Q: The target is S-adenosylmethionine lyase from Enterobacteria phage T3.

Target sequence: MIFTKEPAHVFYVLVSAFRSNLCDEVNMSRHRHMVSTLRAAPGLYGSVESTDLTGCYREAISSAPTEEKTVRVRCKDKAQALNVARLACNEWEQDCVLVYKSQTHTAGLVYAKGIDGYKAERLPGSFQEVPKGAPLQGCFTIDEFGRRWQVQ

Starting binder: RPAWEDREFATPDDFLDHLFFRAHNGADARALARMLRRQSPDVQRRGRAALERFARLDPASASNYREVIRLFEQ

This is the structural model for those sequences.
Amino acid sequence: MIFTKEPAHVFYVLVSAFRSNLCDEVNMSRHRHMVSTLRAAPGLYGSVESTDLTGCYREAISSAPTEEKTVRVRCKDKAQALNVARLACNEWEQDCVLVYKSQTHTAGLVYAKGIDGYKAERLPGSFQEVPKGAPLQGCFTIDEFGRRWQVQ
Amino acid sequence: RPAWEDREFATPDDFLDHLFFRAHNGADARALARMLRRQSPDVQRRGRAALERFARLDPASASNYREVIRLFEQ
């Protein structure tokens, strides 16, 4: 009898091409180019699952958030996730990317700038949807359906 | 020569986004001008116009965009 094995864990990478010192039109051109680059090599990077997320960061609760267009990439394994992180950090000059696991939503930040491999920082908690009306932290994501997510 | 010079693009808009990205980053302007010259006349006109617009929108990189234009027009 042949058993069907459960799918291996997949990794989701949340990544942006935006830089805060660039205007929206320049940032959108960077975003489209990153998406095109990822899609040209799915064996290397995985599947671009969505291009319409919004990453949000606030320095204070009363501040308007800085917003950036964000891509969710579905990576079949850790190697693809690291390839996406290396691409974003080195070509698009991002500080880090968020990576979370499909089943547990345990999450970390991956820093891959430079030639010295990478560094990962496990975030306490997991990447979870925030119920309507619940308080938002200084860093959260709005998905393509308007649902809000944060590591908590 | 840069590996990205031989990359193929599905649409003119994909090509233009690539042209801008490499120009923004100060890539080899002669290679970018060659890439632009290989495009159709419509894409060449659009690319030249986009580089000039981005020079205004991204003044920190303006010299990079204008160098590509200068070499393209030689």

A: All the structures and binding outcomes discussed here are computer predictions, not measurements.

Q: The first step is D17S/F20Y, in the binder's first helix. The starting design has no reliable placement on the target, so neither old residue has contacts to describe. Would the pair help or hurt the predicted interaction?

A: Hurt. The variant gives up a negative charge and adds a hydroxyl to an aromatic ring, but its placement is also uncertain, so contacts cannot explain the loss. The starting design remains the incumbent, the best so far.

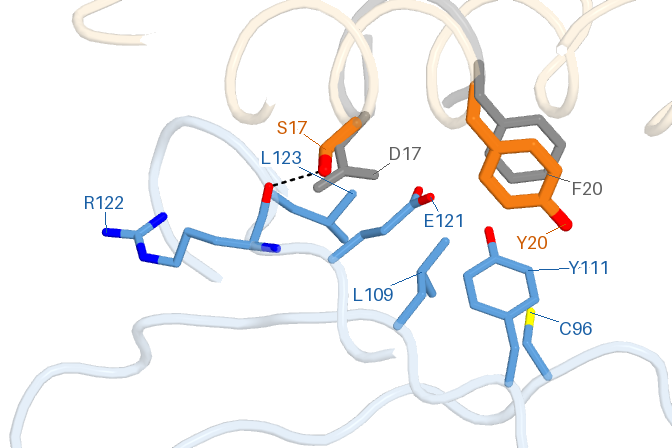
D17S/F20Y with the old binder overlaid on the new pose, showing old side chains in gray, new ones in orange and target residues, including Y111, E121 and R122, in blue. Throughout, dashed lines are the polar contacts of just the one model drawn; the text follows the consensus of the predictions, so the two can differ.

Q: D6N/V43T changes a binder loop and helix 3, again with no dependable contacts beforehand. Ranked against the incumbent, which is predicted to bind more strongly?

A: The variant appears stronger, and both mutations are carried forward. The binder now has a defined pose, though neither N6 nor T43 steadily touches the target. The effect may be indirect, and this step cannot say which mutation is responsible.

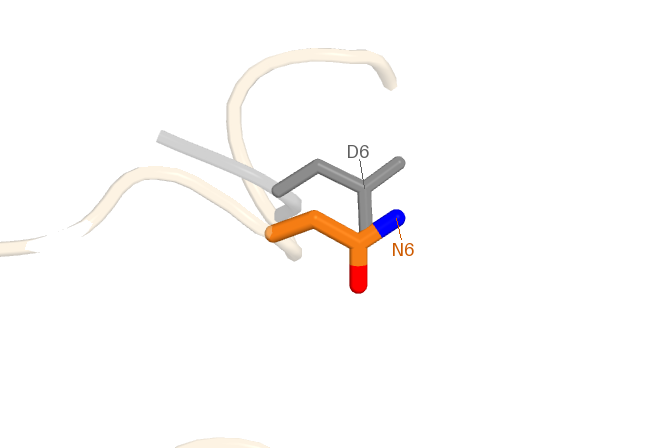
D6N in the binder loop, with no target residue near enough to draw.

Q: T43V puts valine back in place of that threonine, which has no lasting target contact. Might this variant be expected to bind more poorly?

A: No; predicted binding is similar, and the incumbent keeps T43. Valine makes no steady contact either. Since these similarly shaped side chains look interchangeable here, the earlier gain points to D6N.

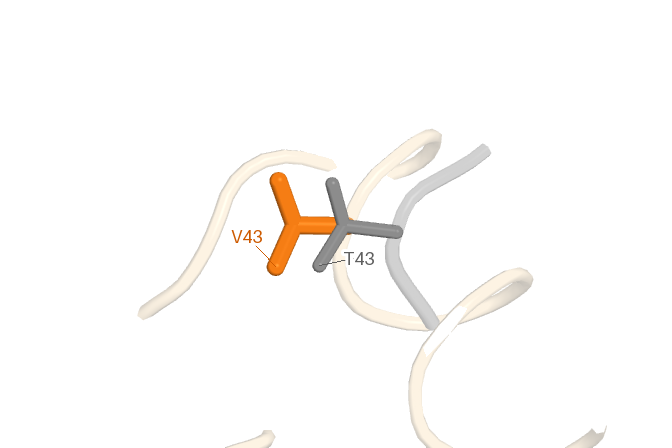
T43V in binder helix 3, with no target residue within drawing range.

Q: Binder D17, in helix 1, hydrogen-bonds to target S29, rests against target R32 and H33, and forms a salt bridge with R32. Would D17R help or hurt?

A: Hurt, and badly, in the prediction. The variant has no trustworthy pose. A likely reason is that a long, positive side chain replaces a short, negative one right beside the target's positive R32.

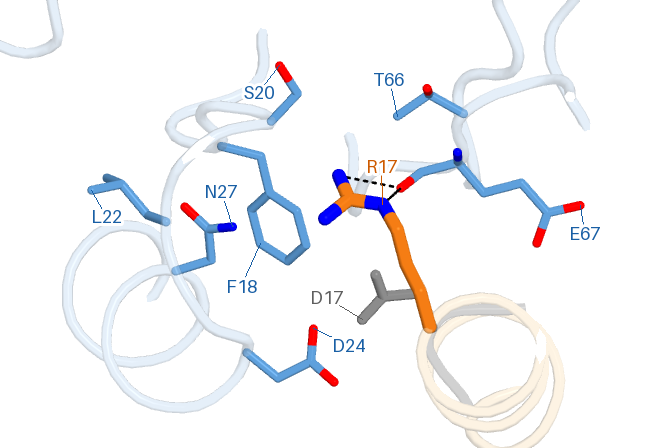
D17R with the old binder overlaid on the new pose, alongside target F18, S20, L22, D24 and N27.

Q: Binder F21, in helix 1, lies against target H33, E91 and W92, while binder F54, in helix 3, meets target V26 and S29. Which should bind more strongly, F21M/F54Y or the incumbent?

A: The incumbent, by a wide predicted margin. The variant cannot be placed reliably. Flexible methionine may be a poor substitute for a flat ring, or tyrosine's hydroxyl may be unwelcome beside nonpolar V26, but the two effects cannot be separated.

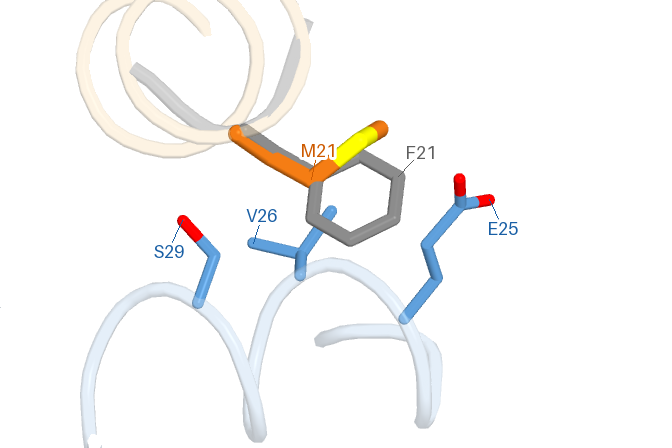
F21M with the old binder overlaid on the new pose, alongside target E25, V26 and S29.

Q: N25Y/F54Y pairs the same change at F54 with one at binder N25, in helix 1, which only grazes target E91. Might it bind more poorly?

A: Yes, much poorer binding is expected, with no dependable pose. F54Y is common to both of these large losses, which casts suspicion on it, although the bulky ring at position 25 could also be at fault.

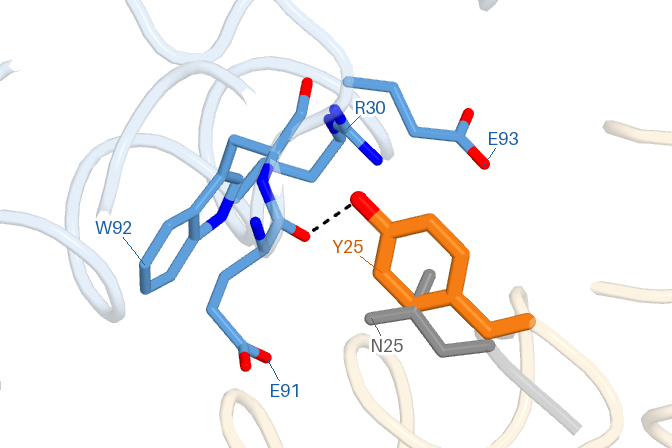
N25Y with target R30, E91, W92 and E93.

Q: Binder R70 and E73 sit in helix 4, neither in steady contact with the target. Would R70E/E73D help or hurt?

A: It is predicted to hurt, and the placement becomes uncertain. No lost contact accounts for that. Reversing a charge or introducing aspartate, a poorer helix former than glutamate, might unsettle the binder itself.

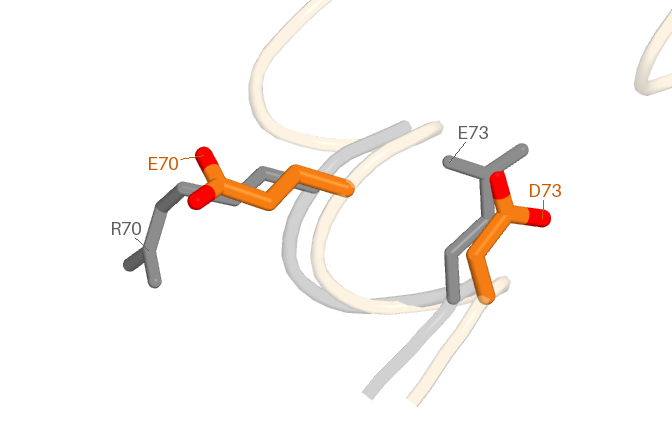
R70E/E73D in binder helix 4, with no target residue close enough to show.

Q: Binder R7 hydrogen-bonds from its loop to target S36, and binder H24, in helix 1, leans on target L22. How does R7Y/H24W rank against the incumbent?

A: The incumbent is modelled to bind far more strongly, and the variant finds no convincing pose. Tryptophan may be too large for the space near L22, though the loop mutation could contribute too.

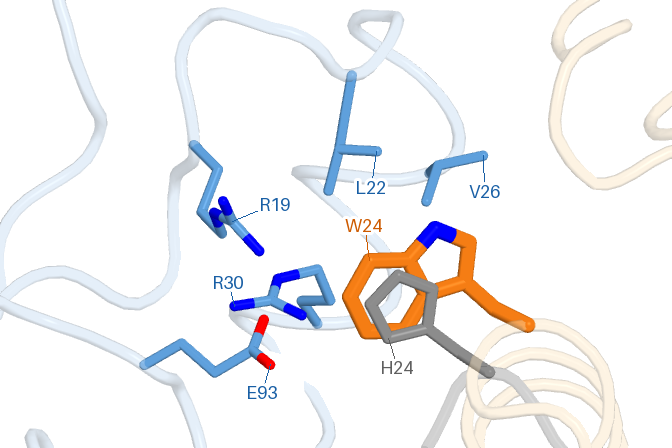
H24W with target R19, L22, V26, R30 and E93.

Q: R7F/D17L replaces both the arginine bonded to target S36 and the aspartate that engages target S29, R32 and H33. Should we expect poorer binding?

A: No; predicted binding is about the same, and the incumbent stays. Binder F7 has no steady contact, while L17 still lies against R32 and H33 without the hydrogen bond or salt bridge. Elsewhere, binder D14 gains a hydrogen bond to S36, and binder F20 and H24 meet target R30. These contacts may offset the losses, so a negative charge at position 17 seems dispensable, at least in this pairing.

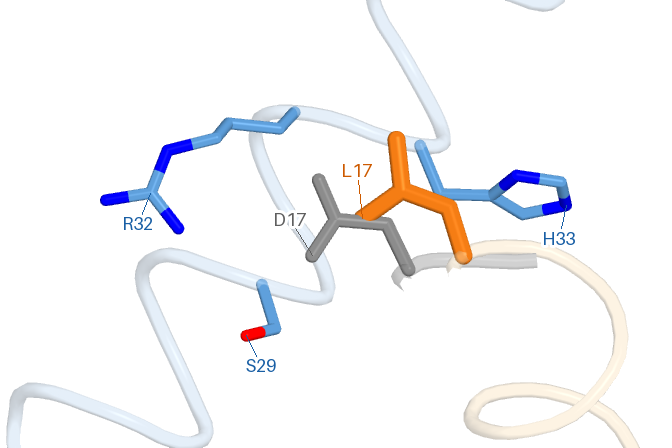
D17L with target S29, R32 and H33.

Q: In helix 1, binder H18 touches target H33, and binder F21 touches target H33, E91 and W92. Would H18Y/F21Y help or hurt?

A: Hurt, with a large predicted loss and no reliable pose. Both side chains grow, which may crowd H33, and a hydroxyl at position 21 could end up buried without a partner. Neither mutation can be blamed individually.

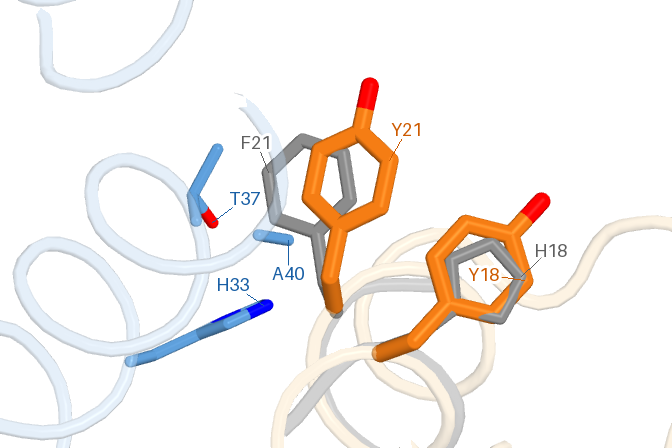
H18Y/F21Y with the old binder overlaid on the new pose, alongside target H33, T37 and A40.

Q: N6D returns aspartate to the binder loop, where asparagine has no steady target contact. Which is expected to bind more strongly, variant or incumbent?

A: The incumbent. With aspartate back, the modelled pose becomes uncertain, which supports D6N as the source of the earlier gain. Contacts do not explain why; a negative charge here might alter the loop's shape or the binder's electrostatics.

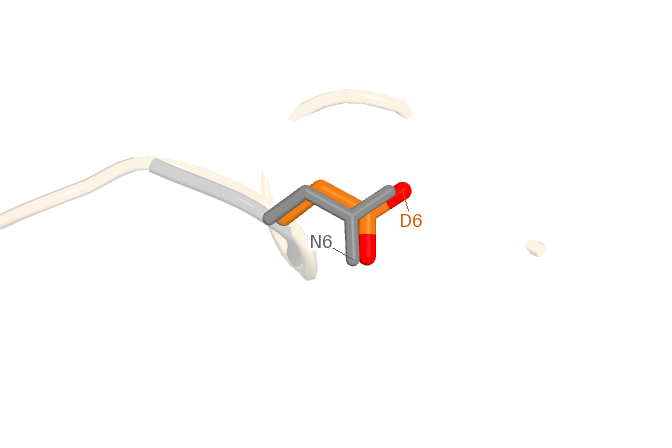
N6D in the binder loop, with no target residue near enough to appear.

Q: D17W replaces the binder aspartate that bonds to target S29 and R32 and touches H33. Might this variant bind more poorly?

A: Yes, far poorer binding is expected, and no pose is dependable. Since leucine is tolerated here alongside R7F, lost charge is probably not the whole explanation. Tryptophan, like arginine, may be too big to fit against this target helix.

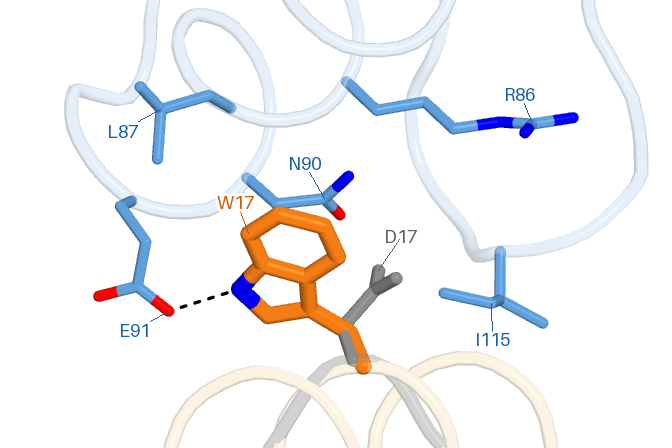
D17W with the old binder overlaid on the new pose, alongside target R86, L87, N90, E91 and I115.

Q: In helix 1, binder H24 rests on target L22, and binder N25 just brushes target E91. Would H24Q/N25K help or hurt?

A: Help, by a large predicted margin, and the variant becomes the incumbent. Q24 hydrogen-bonds to target R30. K25 hydrogen-bonds to the backbone of target E91 and forms a salt bridge with target E93, while binder L57 gains contact with target V26. Lysine's reach and positive charge plausibly suit this acidic patch, but the credit belongs to the pair.

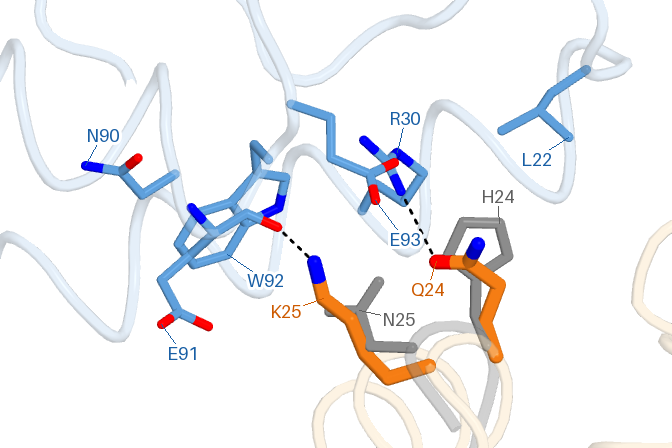
H24Q/N25K with target L22, R30, N90, E91, W92 and E93.

Q: Binder F20, also in helix 1, makes only glancing contact with target S29. How does F20L rank against the new incumbent?

A: The variant is predicted to bind more strongly, so F20L is kept. L20 likewise only skims S29, and the hydrogen bond from binder Q24 to target R30 disappears, so the contacts do not explain the gain. The smaller leucine may let the helix settle more comfortably.

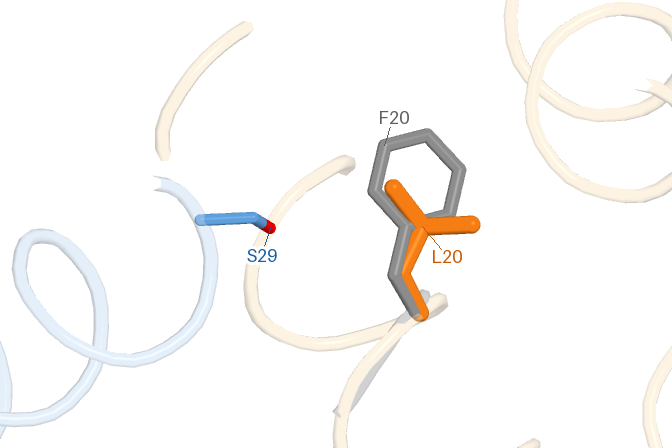
F20L with target S29.

Q: Binder D17 still bonds to target S29 and R32, and binder F54 still sits against target V26 and S29. Might D17N/F54N bind more poorly?

A: Yes, much poorer binding is predicted, without a reliable placement. Asparagine cannot make the salt bridge at position 17, and at position 54 it replaces a broad hydrophobic ring with a small polar group. Either could matter.

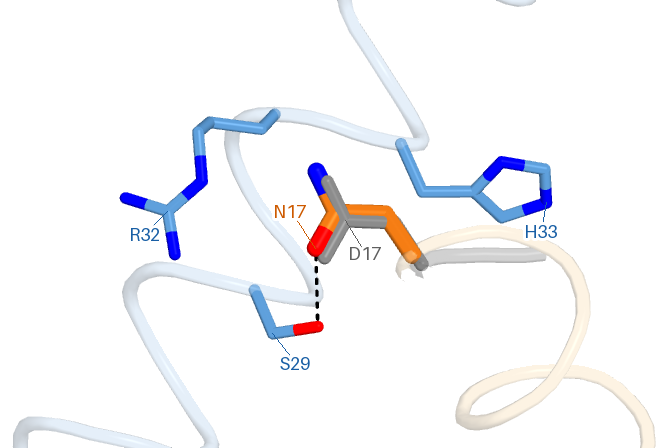
D17N with target S29, R32 and H33.

Q: D17E/F21N lengthens that same acidic side chain and replaces the binder ring lying against target H33, E91 and W92. Would it help or hurt?

A: Hurt, severely, according to the prediction, and the pose is again uncertain. Losing the ring's packing is a plausible cause, although glutamate's extra length could also misplace the charge.

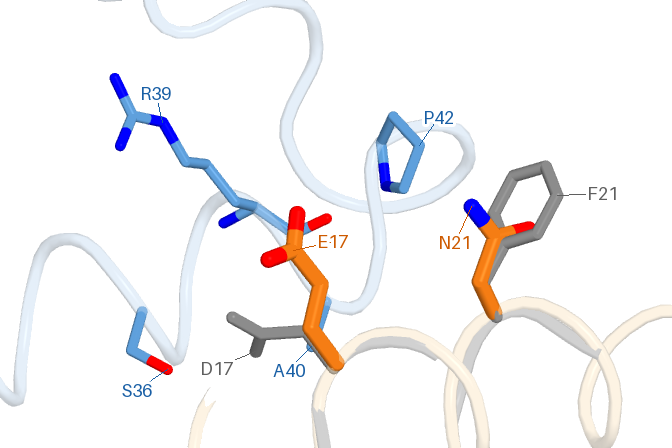
D17E/F21N with the old binder overlaid on the new pose, alongside target S36, R39, A40 and P42.

Q: Binder A29, in helix 2, has no lasting contact with the target. Which should bind more strongly, A29R or the incumbent?

A: Neither; they look equivalent in the prediction, and alanine stays. Arginine makes no steady contact either, presumably because this position lies outside the interface.

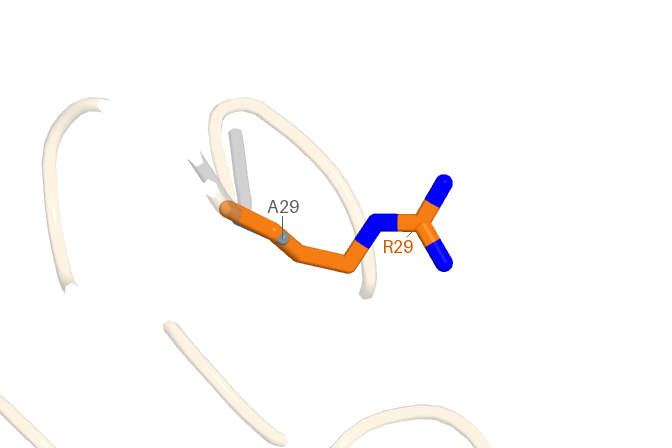
A29R in binder helix 2, with no target residue close enough to draw.

Q: Which design comes out best overall?

A: The one carrying D6N/F20L/H24Q/N25K/V43T, which has a confidently modelled interface and is predicted to bind far better than the start.

Its sequence: RPAWENREFATPDDFLDHLLFRAQKGADARALARMLRRQSPDTQRRGRAALERFARLDPASASNYREVIRLFEQ

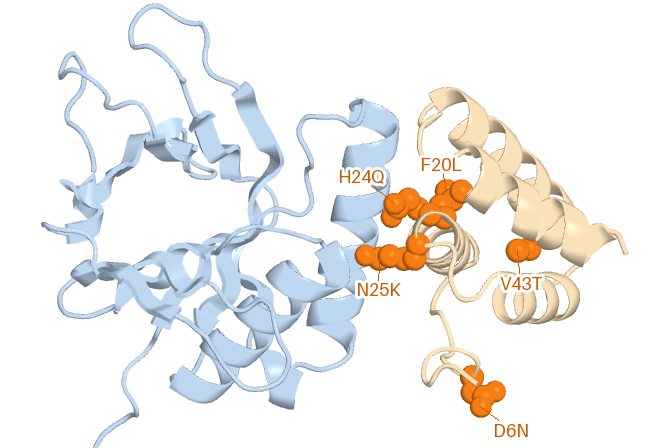
The whole final complex, with the target in pale blue, the binder in pale orange and side chains that differ from the start as orange spheres.

Q: What does this target want from a binder?

A: The predictions favor a hydrophobic center on binder helices 1 and 3. Binder F21 lies against target H33, E91 and W92, with binder H18 also on H33. Binder F54 covers target V26 and S29, and binder L57 meets target C23, E25 and V26.

Around that center they favor complementary charges. Binder D17 pairs with target R32 and hydrogen-bonds to target S29, while binder R22, K25 and R53 pair with target E91, E93 and E25, respectively. Binder R7 adds a hydrogen bond to target S36. The roles of R22, R53 and L57 rest on modelled contacts alone, since no step changes them.

The predictions also favor glutamine at binder position 24 together with lysine at 25, leucine over phenylalanine at 20, and asparagine over aspartate at 6, though the last two barely meet the target, if at all. Position 17 suits aspartate, or leucine when paired with R7F, and arginine and tryptophan are best avoided there. Both F21 and F54 look worth keeping: every variant replacing either is predicted to bind far worse, although each carries a second mutation.